User: The target is a histidine-containing phosphotransfer (HPt) domain protein from an unclassified Mucilaginibacter, and the binder is an antibody Fv.

Target: MNANKPYDLTTIYAISDNNPEFLEKLLLVFTDAVSADIISLKAAANDNNWPEVGQLAHKIKPSLSHFGITSLTDVIRGLEHNSGTDSAYLKAMVNQLDNVMGNVLMGLKEEFPAVFK

Starting binder: VH: DVQLQESGPSLVKPSQTLSLTCSVTGDSVSKRLWSWIRKFPGNRLEYMGYVMKDGETNYNPSLKSRISITRDTSKNQYYLDLNSVTTEDTATYYCANRGRGYWGQGTLVTVSA VL: DIVLTQSPATLSVTPGNSVSLSCRASQSVLGFLHWYQQKSHESPRLLIKAADLRASGIPSRFSGSGSGTDFTLSINSVETEDFGMYFCQQFHEDPWTFGGGTKLEIK

The predicted pose of the binder on its target:
């Protein structure tokens, strides 16, 4: 386990069973889907559409678990269940999600440069 | 070559514990994720749970109060215990590597008085 | 739990013709969906990994497509050894779940 990485691929390696093609597919499907959903989530937050932010956070949550992105556990749950939370606080949580995911995507590209060209 | 083989009783009485063994050859139980899956009459498949490399488990919530999956790395085996069975637990039980798509041959367990 | 609905339940086909089998998820599973084949008295055999990757040793007449909630397994020019049950399985969210299956049988 690498304590300095913003992700933990233990589950993903177990699923792919050291098959490089399968691992590549999992990495690409995850990053493509999560990147698109974060773009939509940021747009919804800019429109103060907090119900849609919650739906998108719910959609993203299983992928964060599979990729071991544990620093976002409370952030994603708070965005998912956002009723009664101050909008400025929610926008700060969206920024935190975006920043951490940017670091995750950059780290994956550095670790798997042949996959992310 | 990796091979998985289920063993255990083919007949279990209601309220008893169903206990099965999966013997693994060609790979180490300590190095992979190993699961139990069952197929009911009528072809419905249910993923029961798995044991992780560190011995921790993840169970289907529908079975959580009744299921235990354990392993013995010195024998290269892992096990299923399903408590308080009923006739609705009659199924073919498979051991399988989680994610690799390799399954044992399956063993039919009938729960009947 | 994510429910996978397979249709049709039974598909009758003359060998040599092509078929498509449908699997629909109750919520998005992204591309994290496997297809299995199970013939009588055999263990399930992995056909397609992650929606569209053929498993090792699977003939090119099998292909998969789809993402999100709608997935298709296609079999071009069905052969007699292809008859049996076909299951989809999602691995996006625990517990992993299976579809109810499609039986492919000779017309």
């Amino acid at each position: 386990m690498n304590a300095n990485k913003p992700y933990d691929l233990t589950t993903i390696y177990a699923i792919s069973d050291n098959n490089p093609e399968f691992l590549e597919k999992l990495l690409l499907v995850f990053t493509d889907a999560v990147s698109a959903d974060i773009i939509s989530l940021k747009a919804a937050a800019n429109d103060n559409n907090w119900p849609e932010v919650g739906q998108l956070a719910h959609k993203i949550k299983p992928s964060l678990s599979h990729f071991g992105i544990t620093s976002l556990t409370d952030v994603i749950r708070g965005l998912e269940h956002n009723s009664g939370t101050d909008s400025a606080y929610l926008k700060a949580m969206v920024n935190q999600l975006d920043n951490v995911m940017g670091n995750v995507l950059m780290g994956l590209k550095e670790e798997f440069p042949a996959v992310f060209k | 070559d990796v091979q998985l083989q289920e063993s255990g009783p083919s007949l279990v009485k209601p309220s008893q514990t169903l206990s099965l063994t999966c013997s693994v050859t060609g790979d180490s139980v300590s190095k992979r994720l190993w699961s139990w899956i069952r197929k009911f009459p009528g072809n419905r498949l249910e993923y029961m749970g798995y044991v992780m490399k560190d011995g921790e488990t993840n169970y289907n919530p529908s079975l959580k109060s009744r299921i235990s999956i354990t392993r013995d790395t010195s024998k290269n085996q892992y096990y299923l215990d399903l408590n308080s069975v009923t006739t609705e637990d009659t199924a073919t039980y498979y051991c399988a590597n989680r994610g690799r798509g390799y399954w044992g041959q399956g063993t039919l367990v009938t729960v009947s008085a | 739990d994510i429910v996978l609905t397979q249709s049709p339940a039974t598909l009758s086909v003359t060998p040599g013709n092509s078929v498509s089998l449908s699997c629909r998820a109750s919520q998005s599973v992204l591309g994290f969906l496997h297809w299995y084949q199970q013939k009588s008295h055999e263990s399930p055999r992995l056909l397609i990994k992650a929606a569209d990757l053929r498993a090792s040793g699977i003939p090119s007449r099998f292909s998969g497509s789809g993402s999100g909630t709608d997935f298709t397994l296609s079999i071009n020019s069905v052969e007699t050894e292809d008859f049996g049950m076909y299951f989809c399985q999602q691995f996006h969210e625990d517990p992993w779940t299976f579809g109810g299956g499609t039986k492919l049988e000779i017309k």

What is the site like?

Model: It is mostly helical, with hydrophobic Ile15, Phe22, Leu26 and Val29, charged Asp17 and Lys25, and a stretch from His58 to Phe67. Binder residues carry H: or L: for heavy or light chain, numbered sequentially along each; target residues have no prefix. All structures and outcomes here are computed, with no experiment behind them.

User: Would L: glycine 31 to glutamate, L: alanine 50 to leucine, L: leucine 53 to histidine and L: histidine 92 to methionine make the binder better?

Model: Probably not; predicted binding is worse. Originally, L:Gly31 grazes Val29, L:Ala50 and L:Leu53 lie against Phe22 and Lys25, and L:His92 meets Pro62 and His66. The new design has no reliable pose, so no single change can be blamed.

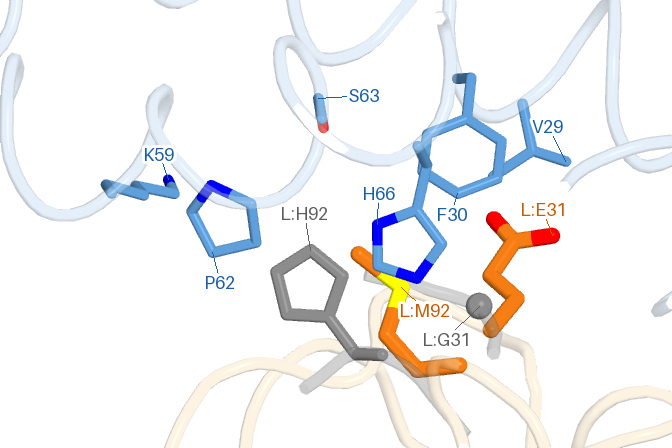
Changes at L:31 and L:92 near target Val29, Pro62 and His66, with old side chains gray, new ones orange and target residues blue. In every panel, a dashed line is a polar contact in that particular model; a bond that most other predictions lack is treated as absent in the text.

User: Is the variant with only L: glycine 31 to alanine a stronger binder than the parent sequence?

Model: Yes, it is predicted to be stronger, and becomes the parent sequence. The added methyl group in CDR-L1 rests on Val29, probably filling a small hydrophobic gap that glycine leaves.

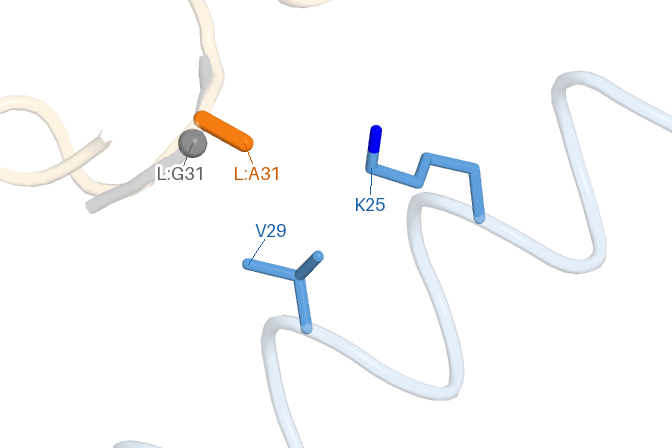
L: glycine 31 to alanine, with Lys25 and Val29.

User: Do H: arginine 32 to tyrosine, L: glutamine 27 to arginine, L: leucine 30 to lysine and L: aspartate 52 to glycine hurt binding?

Model: Yes, badly in the prediction, and no dependable pose emerges. The changes remove salt bridges from H:Arg32 to Asp17 and L:Asp52 to Lys25, and put a charge where L:Leu30 covers Val29 and Ala33. L:Gln27 only brushes His58. Their separate costs are unknown.

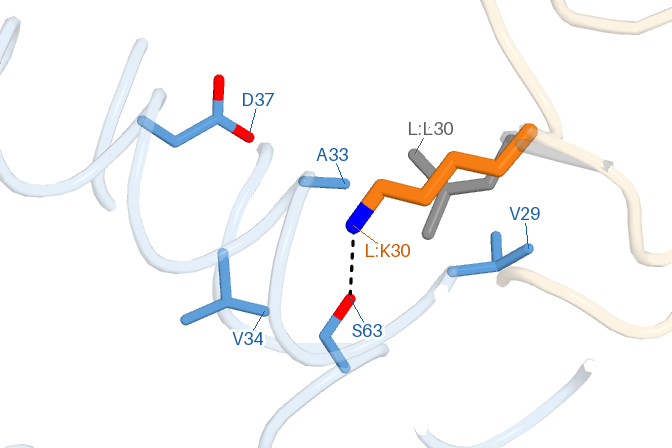
L: leucine 30 to lysine, with Val29, Ala33 and Asp37.

User: Would L: phenylalanine 32 to tyrosine be a step backward?

Model: No, a predicted step forward, and it is kept. The ring still sits on Leu26 and Val29, while the new hydroxyl hydrogen-bonds to the Leu26 backbone, apparently adding a polar anchor without sacrificing packing.

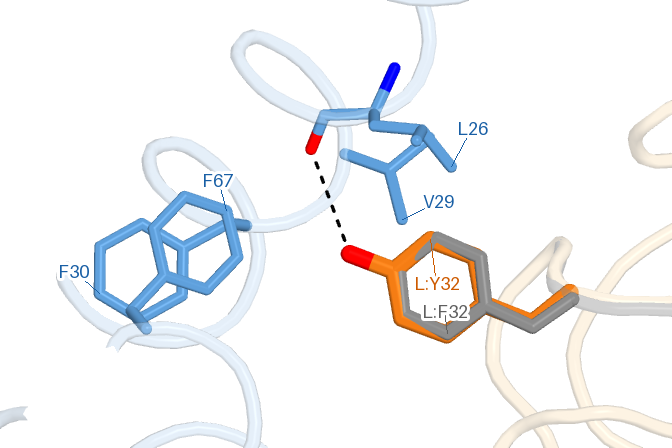
L: phenylalanine 32 to tyrosine, with Leu26, Val29 and Phe67.

User: Would L: aspartate 52 to alanine improve the binder?

Model: Probably not; predicted binding is far worse. This CDR-L2 position loses its salt bridge with Lys25, and L:Ala50 trades its backbone hydrogen bond to that lysine for packing. H:Met52 gains contact with Thr10, but the charge pair seems to matter much more.

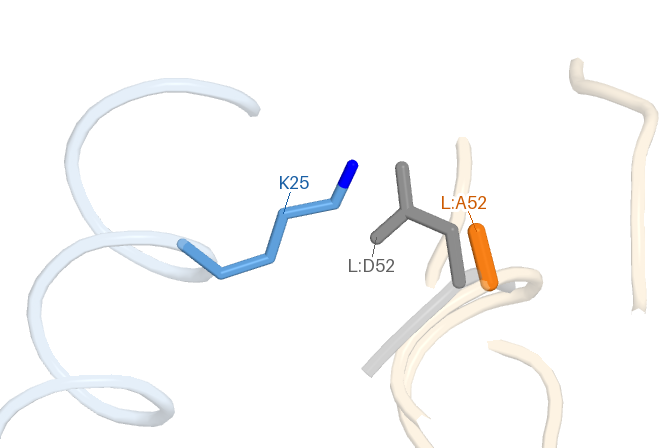
L: aspartate 52 to alanine, with Lys25.

User: Is the L: leucine 53 to isoleucine variant stronger?

Model: No, it is modelled as weaker. Both side chains touch Glu21 and Lys25, but isoleucine, which branches nearer the backbone, misses Phe22 here. That loss may explain the drop.

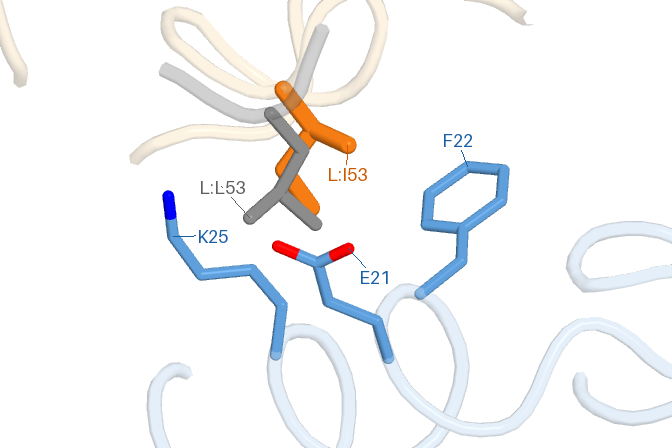
L: leucine 53 to isoleucine, with Glu21, Phe22 and Lys25.

User: Does L: leucine 30 to phenylalanine hurt binding?

Model: Yes, it is predicted to. The ring keeps Ala33 but exchanges Val29 for Lys59, and the hydrogen bonds from L:Tyr32 to Leu26 and L:Ala50 to Lys25 disappear. The extra bulk may unsettle its neighbors.

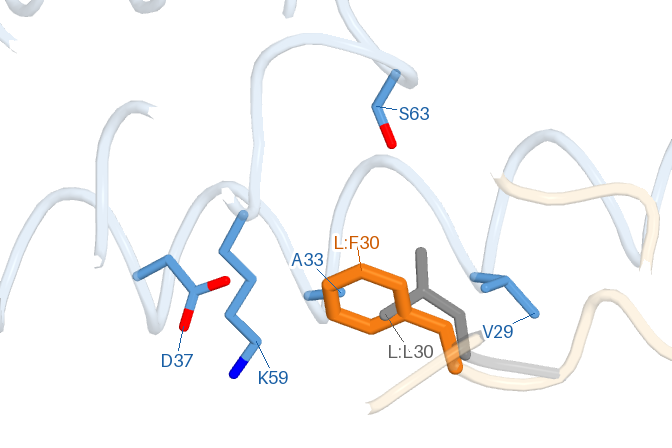
L: leucine 30 to phenylalanine, with Val29, Ala33 and Lys59.

User: Would L: leucine 30 to serine, L: phenylalanine 91 to valine and L: glutamate 93 to glycine be a step backward?

Model: Yes, predicted binding worsens sharply, with no trustworthy pose. In the parent sequence, L:Phe91 covers Ile15, Phe22 and Leu26, L:Leu30 covers Val29 and Ala33, and L:Glu93 skims Pro62 and His66. Shrinking them together plausibly removes too much hydrophobic surface.

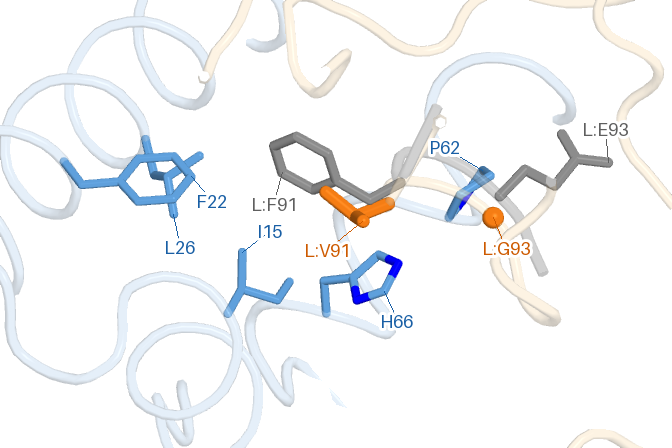
Changes at L:91 and L:93, with Ile15, Phe22, Leu26, Pro62 and His66.

User: Would H: asparagine 97 to serine make the binder better?

Model: Probably not; predicted binding looks unchanged, so the parent sequence stays. A faint CDR-H3 contact with Asp17 goes, and L:Tyr32 picks up His66. The asparagine seems to contribute little directly.

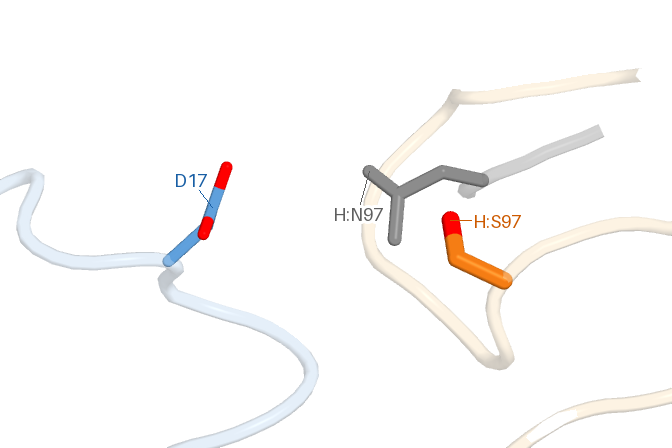
H: asparagine 97 to serine, with Asp17.

User: Is a design with H: arginine 100 to asparagine, L: lysine 49 to tyrosine, L: aspartate 52 to tyrosine and L: histidine 92 to leucine stronger?

Model: No, it is computed to be much weaker. Framework L:Tyr49 keeps Phe22 and adds a hydrogen bond to Asn19, and L:Leu92 preserves the histidine's contacts. But H:Asn100 leaves Asp17, and L:Tyr52 merely leans on Lys25. The lost salt bridges are the likely cause, though this design cannot separate them.

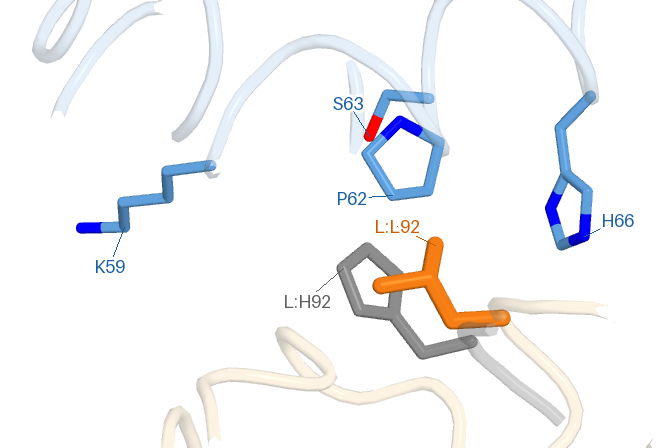
L: histidine 92 to leucine, with Pro62 and His66.

User: Does L: histidine 92 to tyrosine hurt binding?

Model: No, it is predicted to help, and is carried forward. This CDR-L3 position keeps its Pro62 packing and backbone hydrogen bond to His66. The longer side chain also lies against His66 and hydrogen-bonds to Ser63 and the Lys59 backbone. That apparently outweighs the losses: L:Tyr32 gains His66 but gives up Val29 and its Leu26 hydrogen bond, and L:Phe91 leaves Leu26.

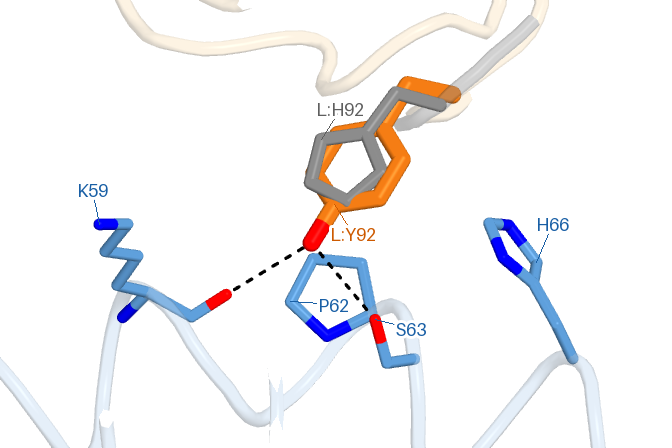
L: histidine 92 to tyrosine, with Lys59, Pro62, Ser63 and His66.

User: Would H: arginine 98 to leucine, L: leucine 53 to isoleucine and L: glutamate 93 to aspartate be a step backward?

Model: No, a predicted step forward, and all are kept. L:Asp93 sits more firmly on Pro62, L:Trp96 gains Ile15, and H:98 makes no lasting contact either way. Leucine at L:53 already lacks Phe22 in this parent sequence, so isoleucine may now cost less. No one change can take the credit.

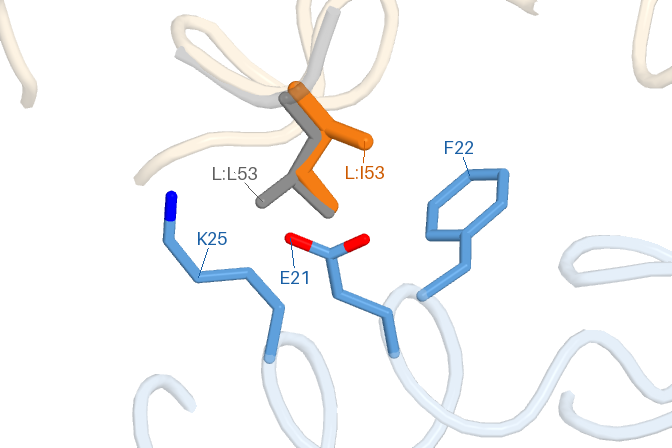
L: leucine 53 to isoleucine, with Glu21, Phe22 and Lys25.

User: Would L: aspartate 94 to histidine improve the binder?

Model: Probably not; the prediction is about the same, and the change is not kept. Neither side chain holds on to the target, which may be why losing the charge matters little.

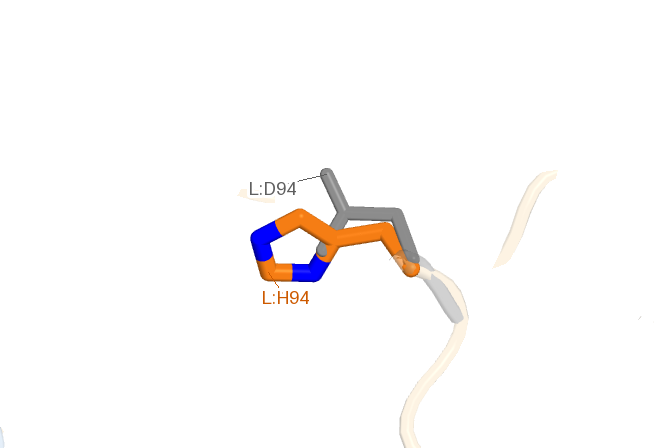
L: aspartate 94 to histidine, with no target residue close enough to draw.

User: Is the L: histidine 34 to threonine variant stronger?

Model: No, far weaker in the model. The CDR-L1 histidine rests on Phe22, which the shorter threonine fails to reach. New contacts from L:Phe91 to Leu26 and His66, and from H:Met52 to Thr10, do not compensate, suggesting that covering Phe22 here is important.

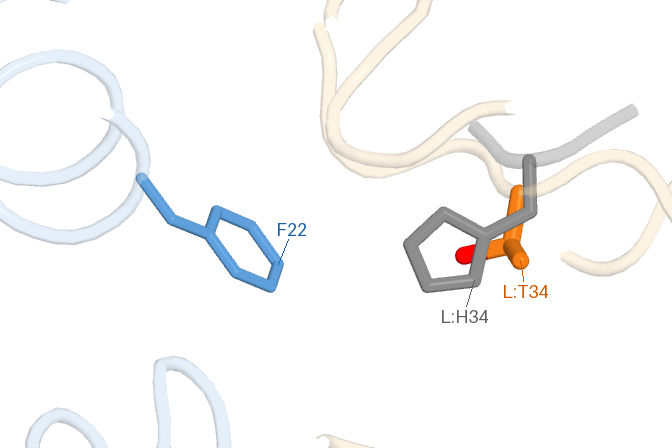
L: histidine 34 to threonine, with Phe22.

User: Do L: alanine 31 to leucine, L: aspartate 52 to tryptophan, L: aspartate 93 to alanine and L: tryptophan 96 to leucine hurt binding?

Model: Yes, severely in the prediction. L:Leu31 and L:Trp52 press on Phe22 and Lys25, and L:Ala93 keeps Pro62, but the Lys25 salt bridge goes and L:Leu96 loses Ile15. The pose shifts, breaking heavy-chain contacts with Ala14 and Asp17. The added bulk may push the binder out of register.

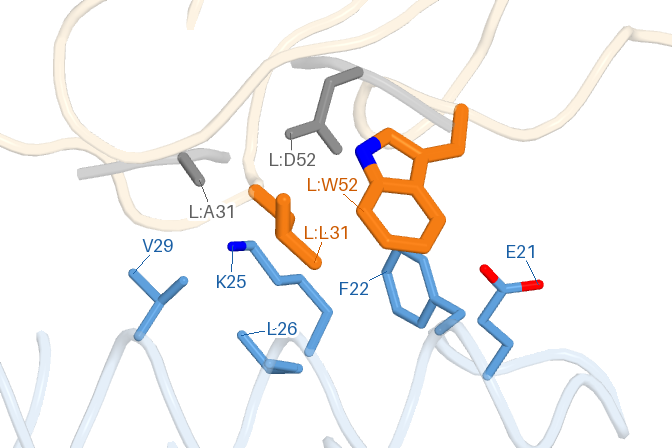
Changes at L:31 and L:52, with Phe22, Lys25 and Leu26.

User: Would H: lysine 53 to asparagine, H: glycine 99 to asparagine, L: alanine 55 to asparagine and L: aspartate 94 to histidine be a step backward?

Model: No, predicted binding improves, making this the parent sequence. Previously, none of these positions holds the target. Now H:Asn99 meets Ile15 as L:Trp96 lets go, and H:Asn53 grazes Thr10 and Ala14, while L:55 and L:94 remain out of contact. The heavy-chain contacts may explain the gain, but neither is isolated.

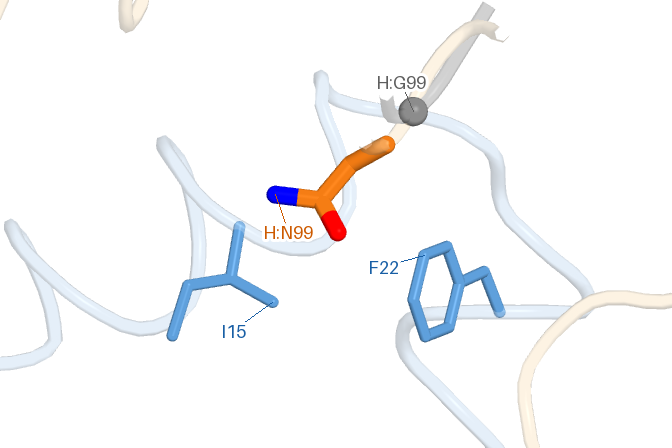
H: glycine 99 to asparagine, with Ile15 and Phe22.

User: Would L: tyrosine 92 to asparagine make the binder better?

Model: Probably not; predicted binding is worse. Only the backbone hydrogen bond to His66 survives at this position. L:Tyr32 loses its own hydrogen bond to His66 and returns to Val29 and the Leu26 backbone. Asparagine seems too short to replace the ring and its hydroxyl.

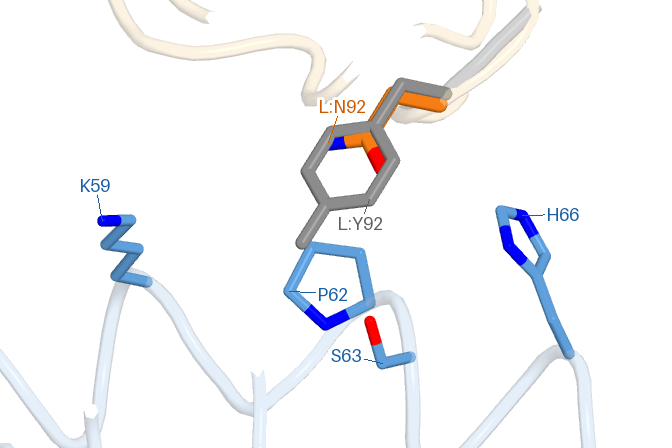
L: tyrosine 92 to asparagine, with Lys59, Pro62, Ser63 and His66.

User: Is a design with H: asparagine 53 to alanine, H: asparagine 99 to leucine and L: tyrosine 92 to arginine stronger?

Model: No, it is predicted to be far weaker, with no credible pose. The changes replace side chains touching Thr10, Ala14, Ile15 and the Lys59 to His66 stretch. Arginine near Lys59 could be repelled, but the cause remains unresolved.

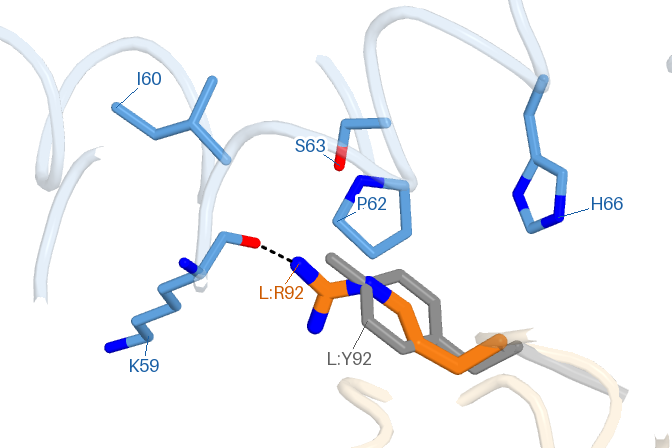
L: tyrosine 92 to arginine, with Lys59, Pro62, Ser63 and His66.

User: Which design is best overall?

Model: The one that introduces H:Asn53, H:Asn99, L:Asn55 and L:His94, while inheriting H:Leu98, L:Ala31, L:Tyr32, L:Ile53, L:Tyr92 and L:Asp93. Its interface is confidently modelled, and its predicted binding is far better than the starting design's.

Final binder: VH: DVQLQESGPSLVKPSQTLSLTCSVTGDSVSKRLWSWIRKFPGNRLEYMGYVMNDGETNYNPSLKSRISITRDTSKNQYYLDLNSVTTEDTATYYCANLNRGYWGQGTLVTVSA VL: DIVLTQSPATLSVTPGNSVSLSCRASQSVLAYLHWYQQKSHESPRLLIKAADIRNSGIPSRFSGSGSGTDFTLSINSVETEDFGMYFCQQFYDHPWTFGGGTKLEIK

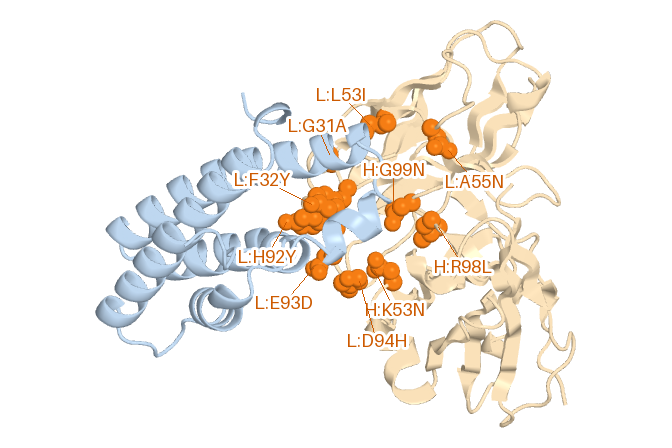
The final complex, with the target pale blue, the binder pale orange and side chains that differ from the start as orange spheres.

User: What does this target want from a binder?

Model: The predictions favor a snug hydrophobic center flanked by charge pairs. Lys25 wants aspartate at L:52. Asp17 pairs with arginines at H:32 and H:100, though these are never changed alone. Phe22 is covered by L:His34 and L:Phe91, helped by L:49, L:50 and L:53, while Ile15 meets L:Phe91 and H:Asn99. Near Val29, leucine suits L:30 and a small alanine suits L:31. Tyrosines at L:32 and L:92 combine packing with hydrogen bonds, especially around Ser63 and His66.

The predictions argue against removing the salt bridges, shortening L:34 or L:92, and adding bulk at L:30. Large residues at L:31 appear only in combinations, but those fare poorly. H:97 and L:94 look tolerant of the changes tried.